Client: What is the starting design, and how does it sit? These are the sequences.

The target, tRNA pseudouridine synthase B from Eubacteriales: MLDAGIIVMDKPSGFTSFDVIGKLRGILHTRKMGHTGTLDPIATGVLVVCVGRATKLVSKLTAEDKIYEAGILFGEKRDTGDITGKVIETSDREITAGELNEAAAAFTGDIDQIPPMYSAKKVNGKRLYEYAREGIEVEREPEHIHIFTIELLDFSYPHAKILVHCSKGTYIRTLIEDISEKAGTYGTMESLRRLKNGDFSIDEAVTFEELEAAEDPWELVHPVEV

The starting 92-residue minibinder: QEDEEDKKIAKEFLYQLENNLYWAYYEYDQGLDELEDKGYKPGSKEYKEPKKKIEKKLNKVKERSKKLAIELLDMTDEEVEKLFKKYKSLFE

Consultant: All structures and binding effects here are model predictions, so experiments may disagree. The binder's first helix makes most of the contacts. Its Tyr15, Asn19 and Tyr22 lie along the target's Phe18 and the stretch from Gly34 to Pro41, while its Trp23 and Tyr26 meet target Val58. The binder's third helix sets Leu90 against target Arg25. Each mutant is compared with the incumbent, the best design so far.

Client: Does Tyr22Phe improve affinity?

Consultant: No, predicted affinity drops. The ring still rests against target Phe18, Gly34 and His35, but the hydrogen bond to the His35 backbone goes with the hydroxyl, which probably explains the loss. Binder Tyr15 also leaves target Phe18.

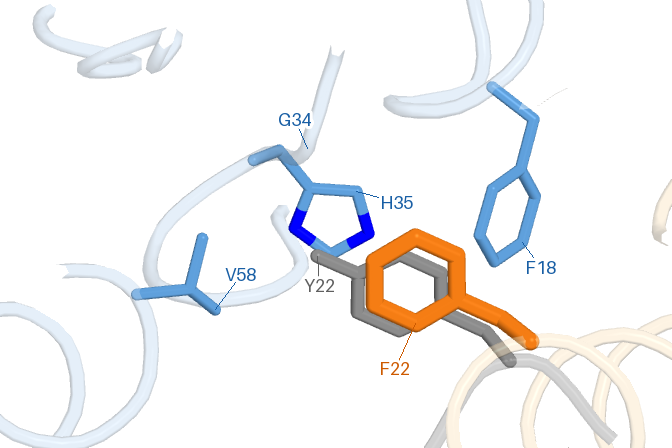
Tyr22Phe near target Phe18, Gly34 and His35, with the old side chain gray, the new one orange and target residues blue. These views use one predicted model apiece and draw its polar contacts as dashes; the description keeps to bonds found in a majority of the models.

Client: What happens to binding in the Gln16Tyr/Tyr22Pro mutant?

Consultant: It is predicted to fall sharply. Binder Gln16 only grazes target Tyr118, whereas Tyr22 supplies a ring and a hydrogen bond; the mutant has no reliable placement to examine. Proline removes both and tends to break helices, making it the likelier cause, though the mutations aren't separated.

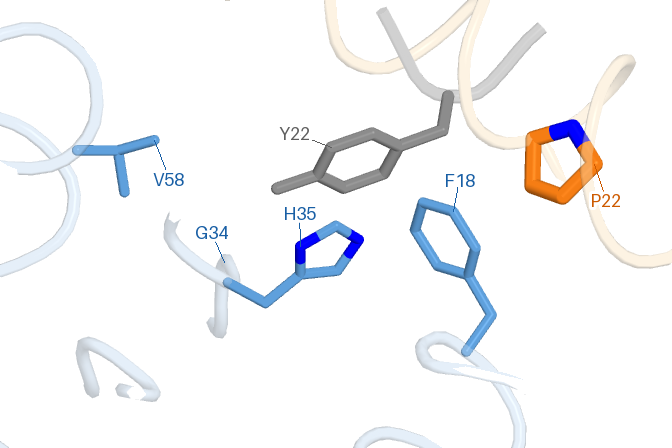
Tyr22Pro beside target Phe18, Gly34, His35 and Val58.

Client: Is binding impaired by Glu12Tyr/Trp23His/Glu71Met?

Consultant: Yes, the prediction has it impaired. Binder Tyr12 keeps glutamate's contact with target Tyr118 but not its hydrogen bond. The smaller His23 loses tryptophan's hold on target Val58 and Thr62, and position 71 stays peripheral. Either loss could contribute.

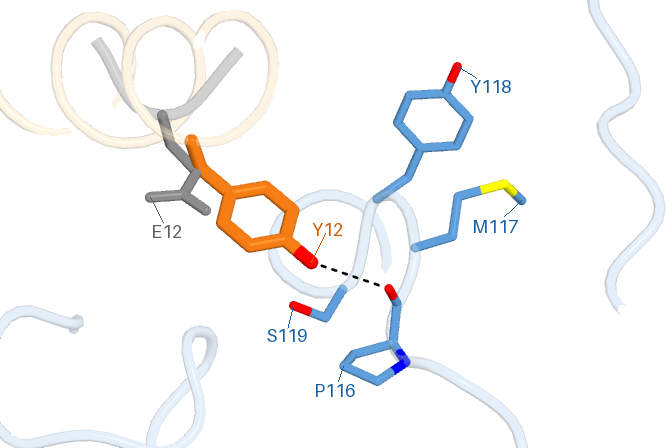
Glu12Tyr beside target Pro116, Met117, Tyr118 and Ser119.

Client: Is Leu90Lys expected to enhance or reduce affinity?

Consultant: It is expected to reduce it. The backbone hydrogen bond to target Met33 survives, but where leucine lies against target Arg25, lysine brings a positive charge that probably repels it. Binder Ser89 also loses its hydrogen bond to that arginine.

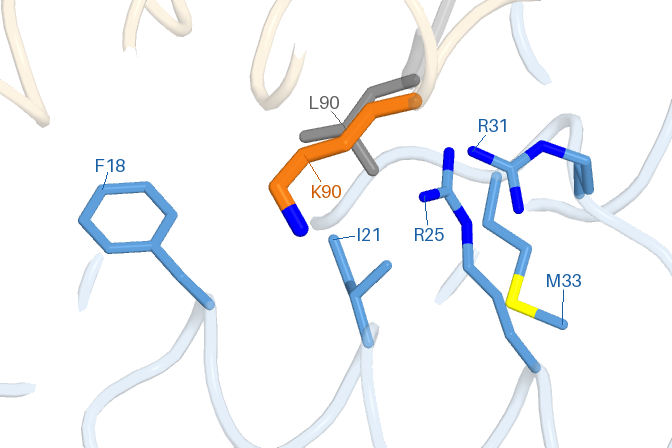
Leu90Lys near target Arg25, Arg31 and Met33.

Client: Imagine the incumbent with Glu12Lys/Asn19Tyr/Leu90Tyr. How would affinity compare?

Consultant: Predicted affinity is comparable, so the incumbent stays. Binder Tyr90 reaches target Ile21 as well as Arg25. Lys12 trades the hydrogen bond to target Tyr118 for contact with Thr80. Tyr19 touches target Thr38 but gives up asparagine's hydrogen bond there and its Phe18 contact. Gains and losses may cancel.

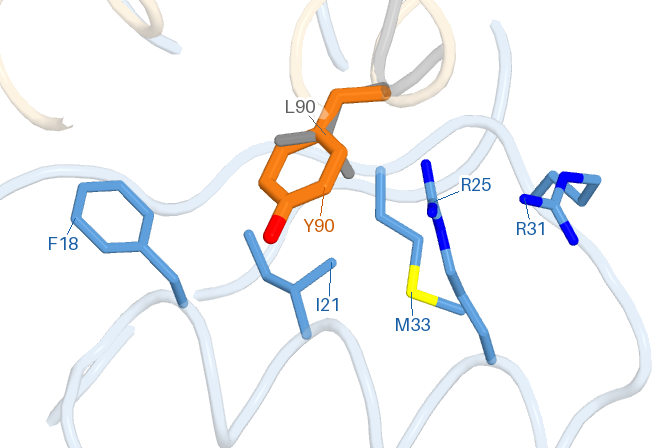
Leu90Tyr among target Phe18, Ile21, Arg25 and Met33.

Client: Does Glu12Met/Ser89Asp improve affinity?

Consultant: No, modelled affinity is steady. Binder Met12 lets go of target Tyr118 and finds no lasting partner. Asp89 hydrogen-bonds to target Arg25, as serine does, now through its backbone, and adds a salt bridge to Arg31. Acid suits this basic patch, but the pair brings no net gain.

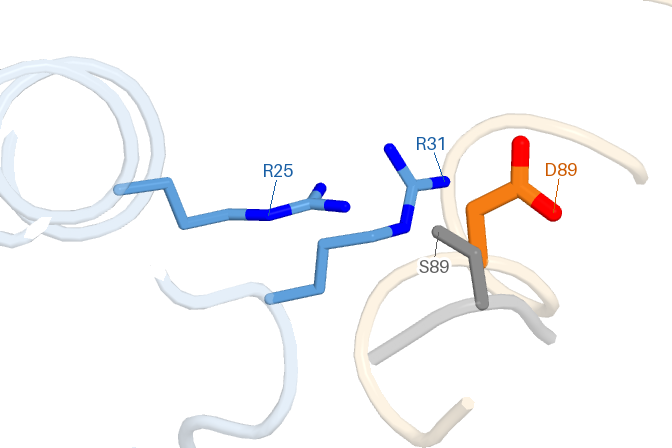
Ser89Asp beside target Arg25 and Arg31.

Client: What happens to binding with Glu5Tyr/Ala10Asp/Leu90Trp?

Consultant: It likely goes up, and this mutant becomes the incumbent. Binder Tyr5 replaces a negative charge near target Asp79 with a hydrogen bond to it, and leans on Lys86. Position 10, previously without a steady partner, forms a salt bridge with target Arg133. Trp90 spreads over target Phe18, Ile21 and Arg25, keeping the Met33 backbone bond. Relieved repulsion, charge pairing and greater burial could all help; none is isolated.

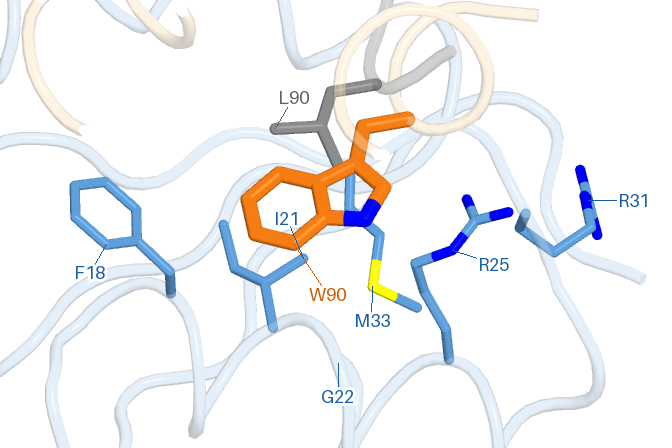
Leu90Trp among target Phe18, Ile21, Gly22, Arg25 and Met33.

Client: Is binding impaired by Ile9Leu/Arg64Ala?

Consultant: No, it is predicted to be preserved, and the incumbent stands. Binder Leu9 settles against target Tyr118 and Arg133, which isoleucine only brushes. Ala64 sheds both a salt bridge to target Glu130 and a like-charge approach to Lys126, perhaps an even exchange.

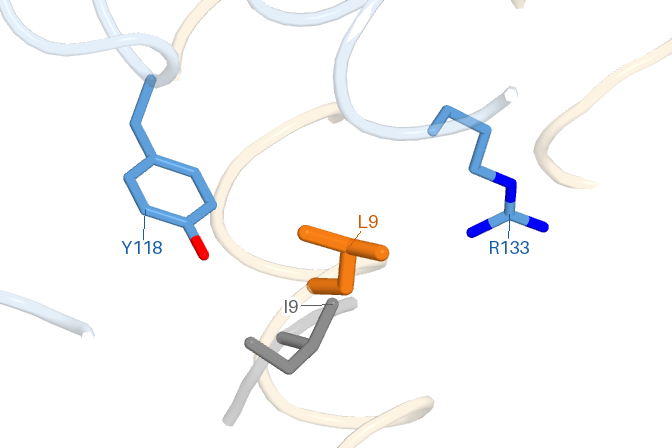
Ile9Leu beside target Tyr118 and Arg133.

Client: Is Asn19Asp/Tyr22Trp/Glu92Asp expected to enhance or reduce affinity?

Consultant: It is expected to reduce it greatly. Binder Trp22 keeps target Phe18 and Gly34 but loses His35, hydrogen bond included, echoing the lost bond with phenylalanine. Asp19 retains asparagine's contacts with target Phe18 and Thr38 while adding a charge, and position 92 remains marginal. The damage may be shared.

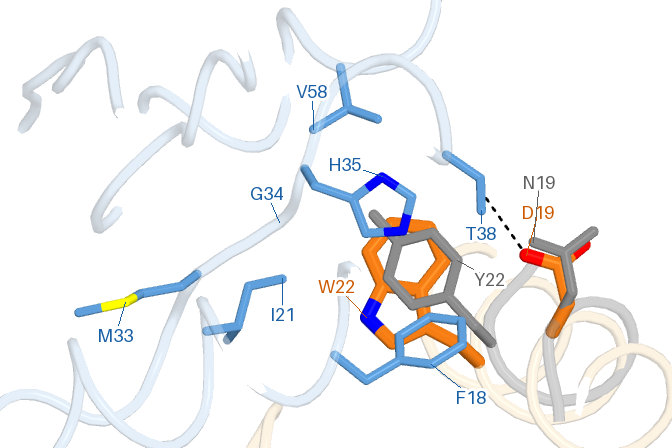
Tyr22Trp and Asn19Asp near target Phe18, Gly34, His35 and Thr38.

Client: Suppose the only mutation is Trp23Gln. How would affinity compare?

Consultant: Predicted affinity is lower. Tryptophan covers target Val58 and Thr62, while glutamine, like histidine earlier, makes no lasting contact. Binder Lys8 and Tyr26 also lose hydrogen bonds to the target backbone. This site seems to need a broad hydrophobic ring.

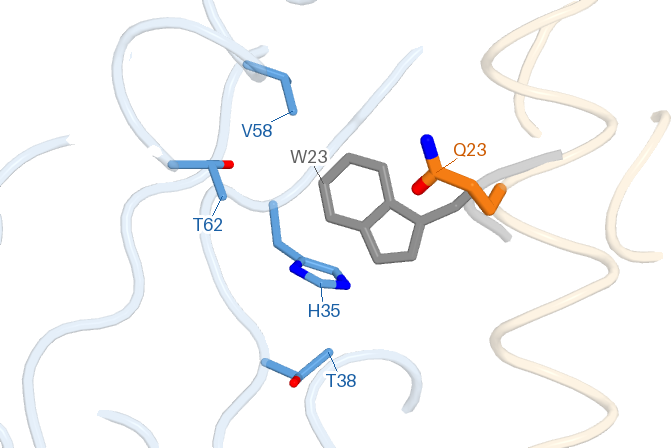
Trp23Gln near target His35, Thr38, Val58 and Thr62.

Client: Does Ile9Val improve affinity?

Consultant: No, computed affinity is steady, and the incumbent remains. Isoleucine only skims target Tyr118 and Arg133, and valine skims just the arginine. There is apparently little to lose by trimming this edge position.

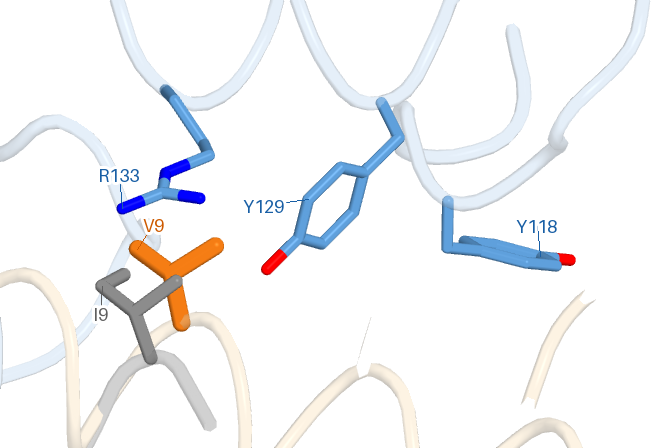
Ile9Val near target Tyr118, Tyr129 and Arg133.

Client: What happens to binding in the Glu12Met/Tyr26Gln mutant?

Consultant: It likely goes up, and both mutations carry forward. Binder Met12 now touches target Thr80 in addition to glutamate's partner, Tyr118. Gln26 keeps the contact with target Val58 and a hydrogen bond to Ser59, though not tyrosine's bonds to the Thr55 and Ser59 backbones. Binder Tyr15, Asn19 and Trp23 gain contacts with target Asp40, Thr38 and His35, respectively. The helix may seat better, but neither mutation can take sole credit.

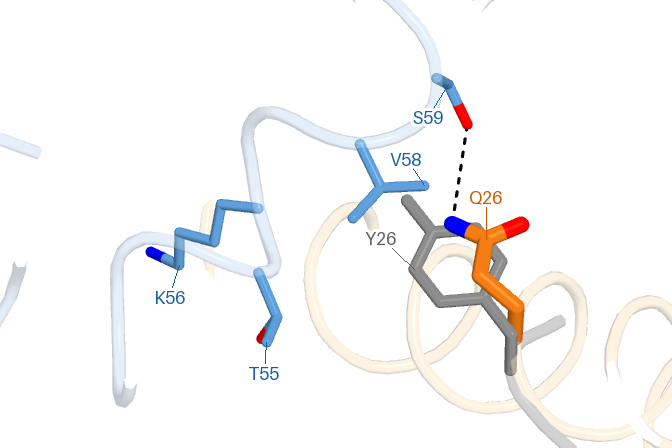
Tyr26Gln beside target Thr55, Lys56, Val58 and Ser59.

Client: Is binding impaired by Asn19Asp alone?

Consultant: Yes, it is predicted to be impaired. Aspartate keeps the hydrogen bond to target Thr38 but loses Phe18. Nearby, binder Tyr15 loses Phe18 too, along with its hydrogen bond to target Asp40. With the shape so similar, the likely problem is a negative charge in a partly hydrophobic site near that target aspartate.

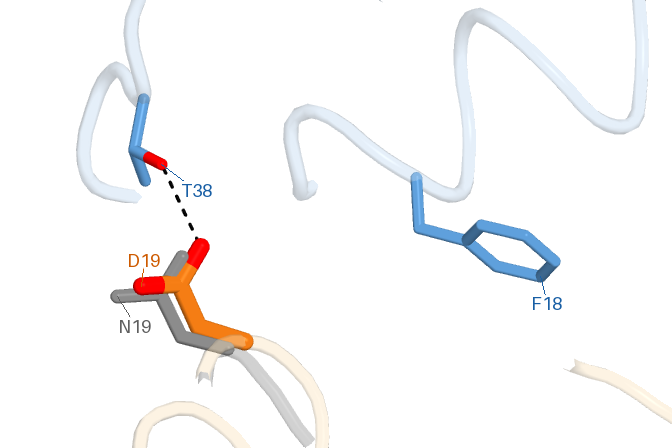
Asn19Asp beside target Phe18 and Thr38.

Client: Is Tyr87Gln expected to enhance or reduce affinity?

Consultant: It is expected to enhance it, giving a new incumbent. Both side chains touch target Phe18, so the local contact doesn't explain the gain. The binder shifts, however: its Tyr5 and Tyr15 gain hydrogen bonds to the backbones of target Lys86 and Ser17, and its Trp23 reaches target Thr36. Other contacts go, including binder Tyr15's bond to target Asp40. The slimmer side chain may permit a better overall fit.

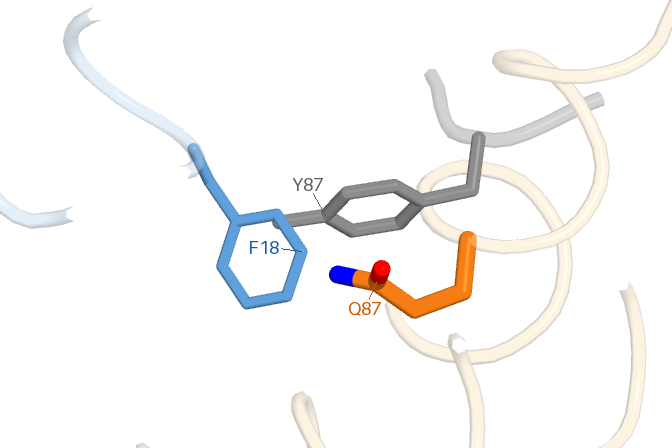
Tyr87Gln beside target Phe18.

Client: Imagine the incumbent with Asp33Glu. How would affinity compare?

Consultant: Modelled affinity is roughly unchanged, so aspartate stays. It rests against target Lys56, while the longer glutamate only brushes Lys56 and Lys32. Keeping the same charge beside these lysines may be why little changes.

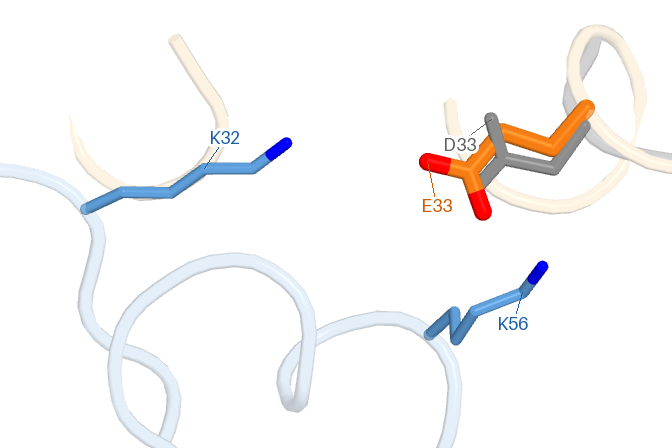
Asp33Glu near target Lys32 and Lys56.

Client: Does Arg64Gln/Phe91Gln improve affinity?

Consultant: No, predicted affinity drops. In the current pose, binder Arg64 forms a salt bridge with target Glu139; glutamine substitutes a hydrogen bond to Lys122. Position 91 hardly reaches target Lys32 either way, and binder Gln26 loses its bond to target Ser59. The lost bridge may matter, but Arg64Ala was tolerated alongside Ile9Leu when arginine had other partners, and Phe91Gln could contribute.

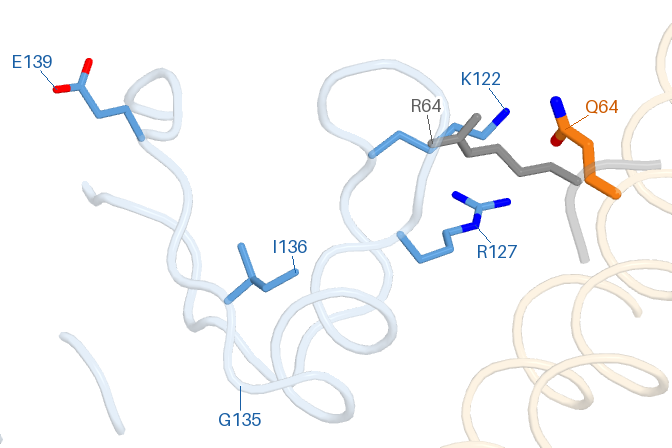
Arg64Gln near target Lys122, Ile136 and Glu139.

Client: Which design is best overall?

Consultant: The one carrying Glu5Tyr/Ala10Asp/Glu12Met/Tyr26Gln/Tyr87Gln/Leu90Trp. It is predicted to bind far better than the start, with a confidently modelled interface.

Its sequence is: QEDEYDKKIDKMFLYQLENNLYWAYQEYDQGLDELEDKGYKPGSKEYKEPKKKIEKKLNKVKERSKKLAIELLDMTDEEVEKLFKKQKSWFE

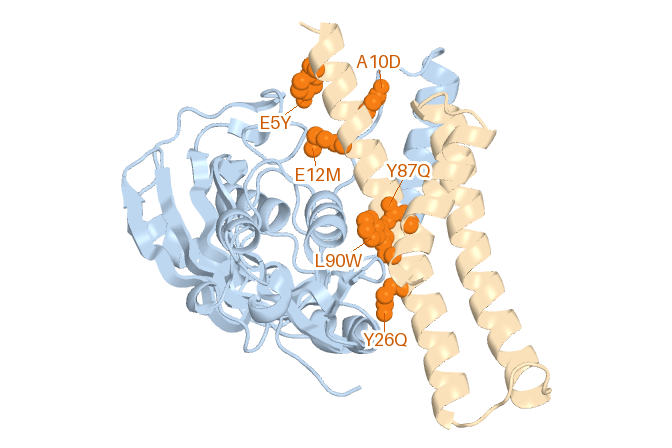
The whole final complex, target pale blue and binder pale orange, with side chains that differ from the start as orange spheres.

Client: What does this target want from a binder?

Consultant: The predictions favor aromatic anchors around a neutral center. Binder Tyr22 offers a ring to target Phe18 and a hydroxyl to the His35 backbone, and Trp23 covers target Val58 and Thr62. Binder Tyr15, never varied, spans target Phe18, Thr38 and Pro41, while uncharged Asn19 bonds to target Thr38. Binder position 90 suits a large uncharged side chain against target Ile21 and Arg25, and position 87 favors glutamine over tyrosine.

Binder Tyr5, Asp10, Met12, Gln26 and Trp90 arrive in groups, so their individual worth is uncertain, and Asp10's salt bridge is not evident in the final pose. Arg64 opposite target Glu139 seems worth keeping, while binder positions 9 and 33 tolerate conservative swaps. The predictions argue against replacing binder Tyr22, shrinking Trp23, putting an acid at 19, or placing lysine at 90 beside target Arg25.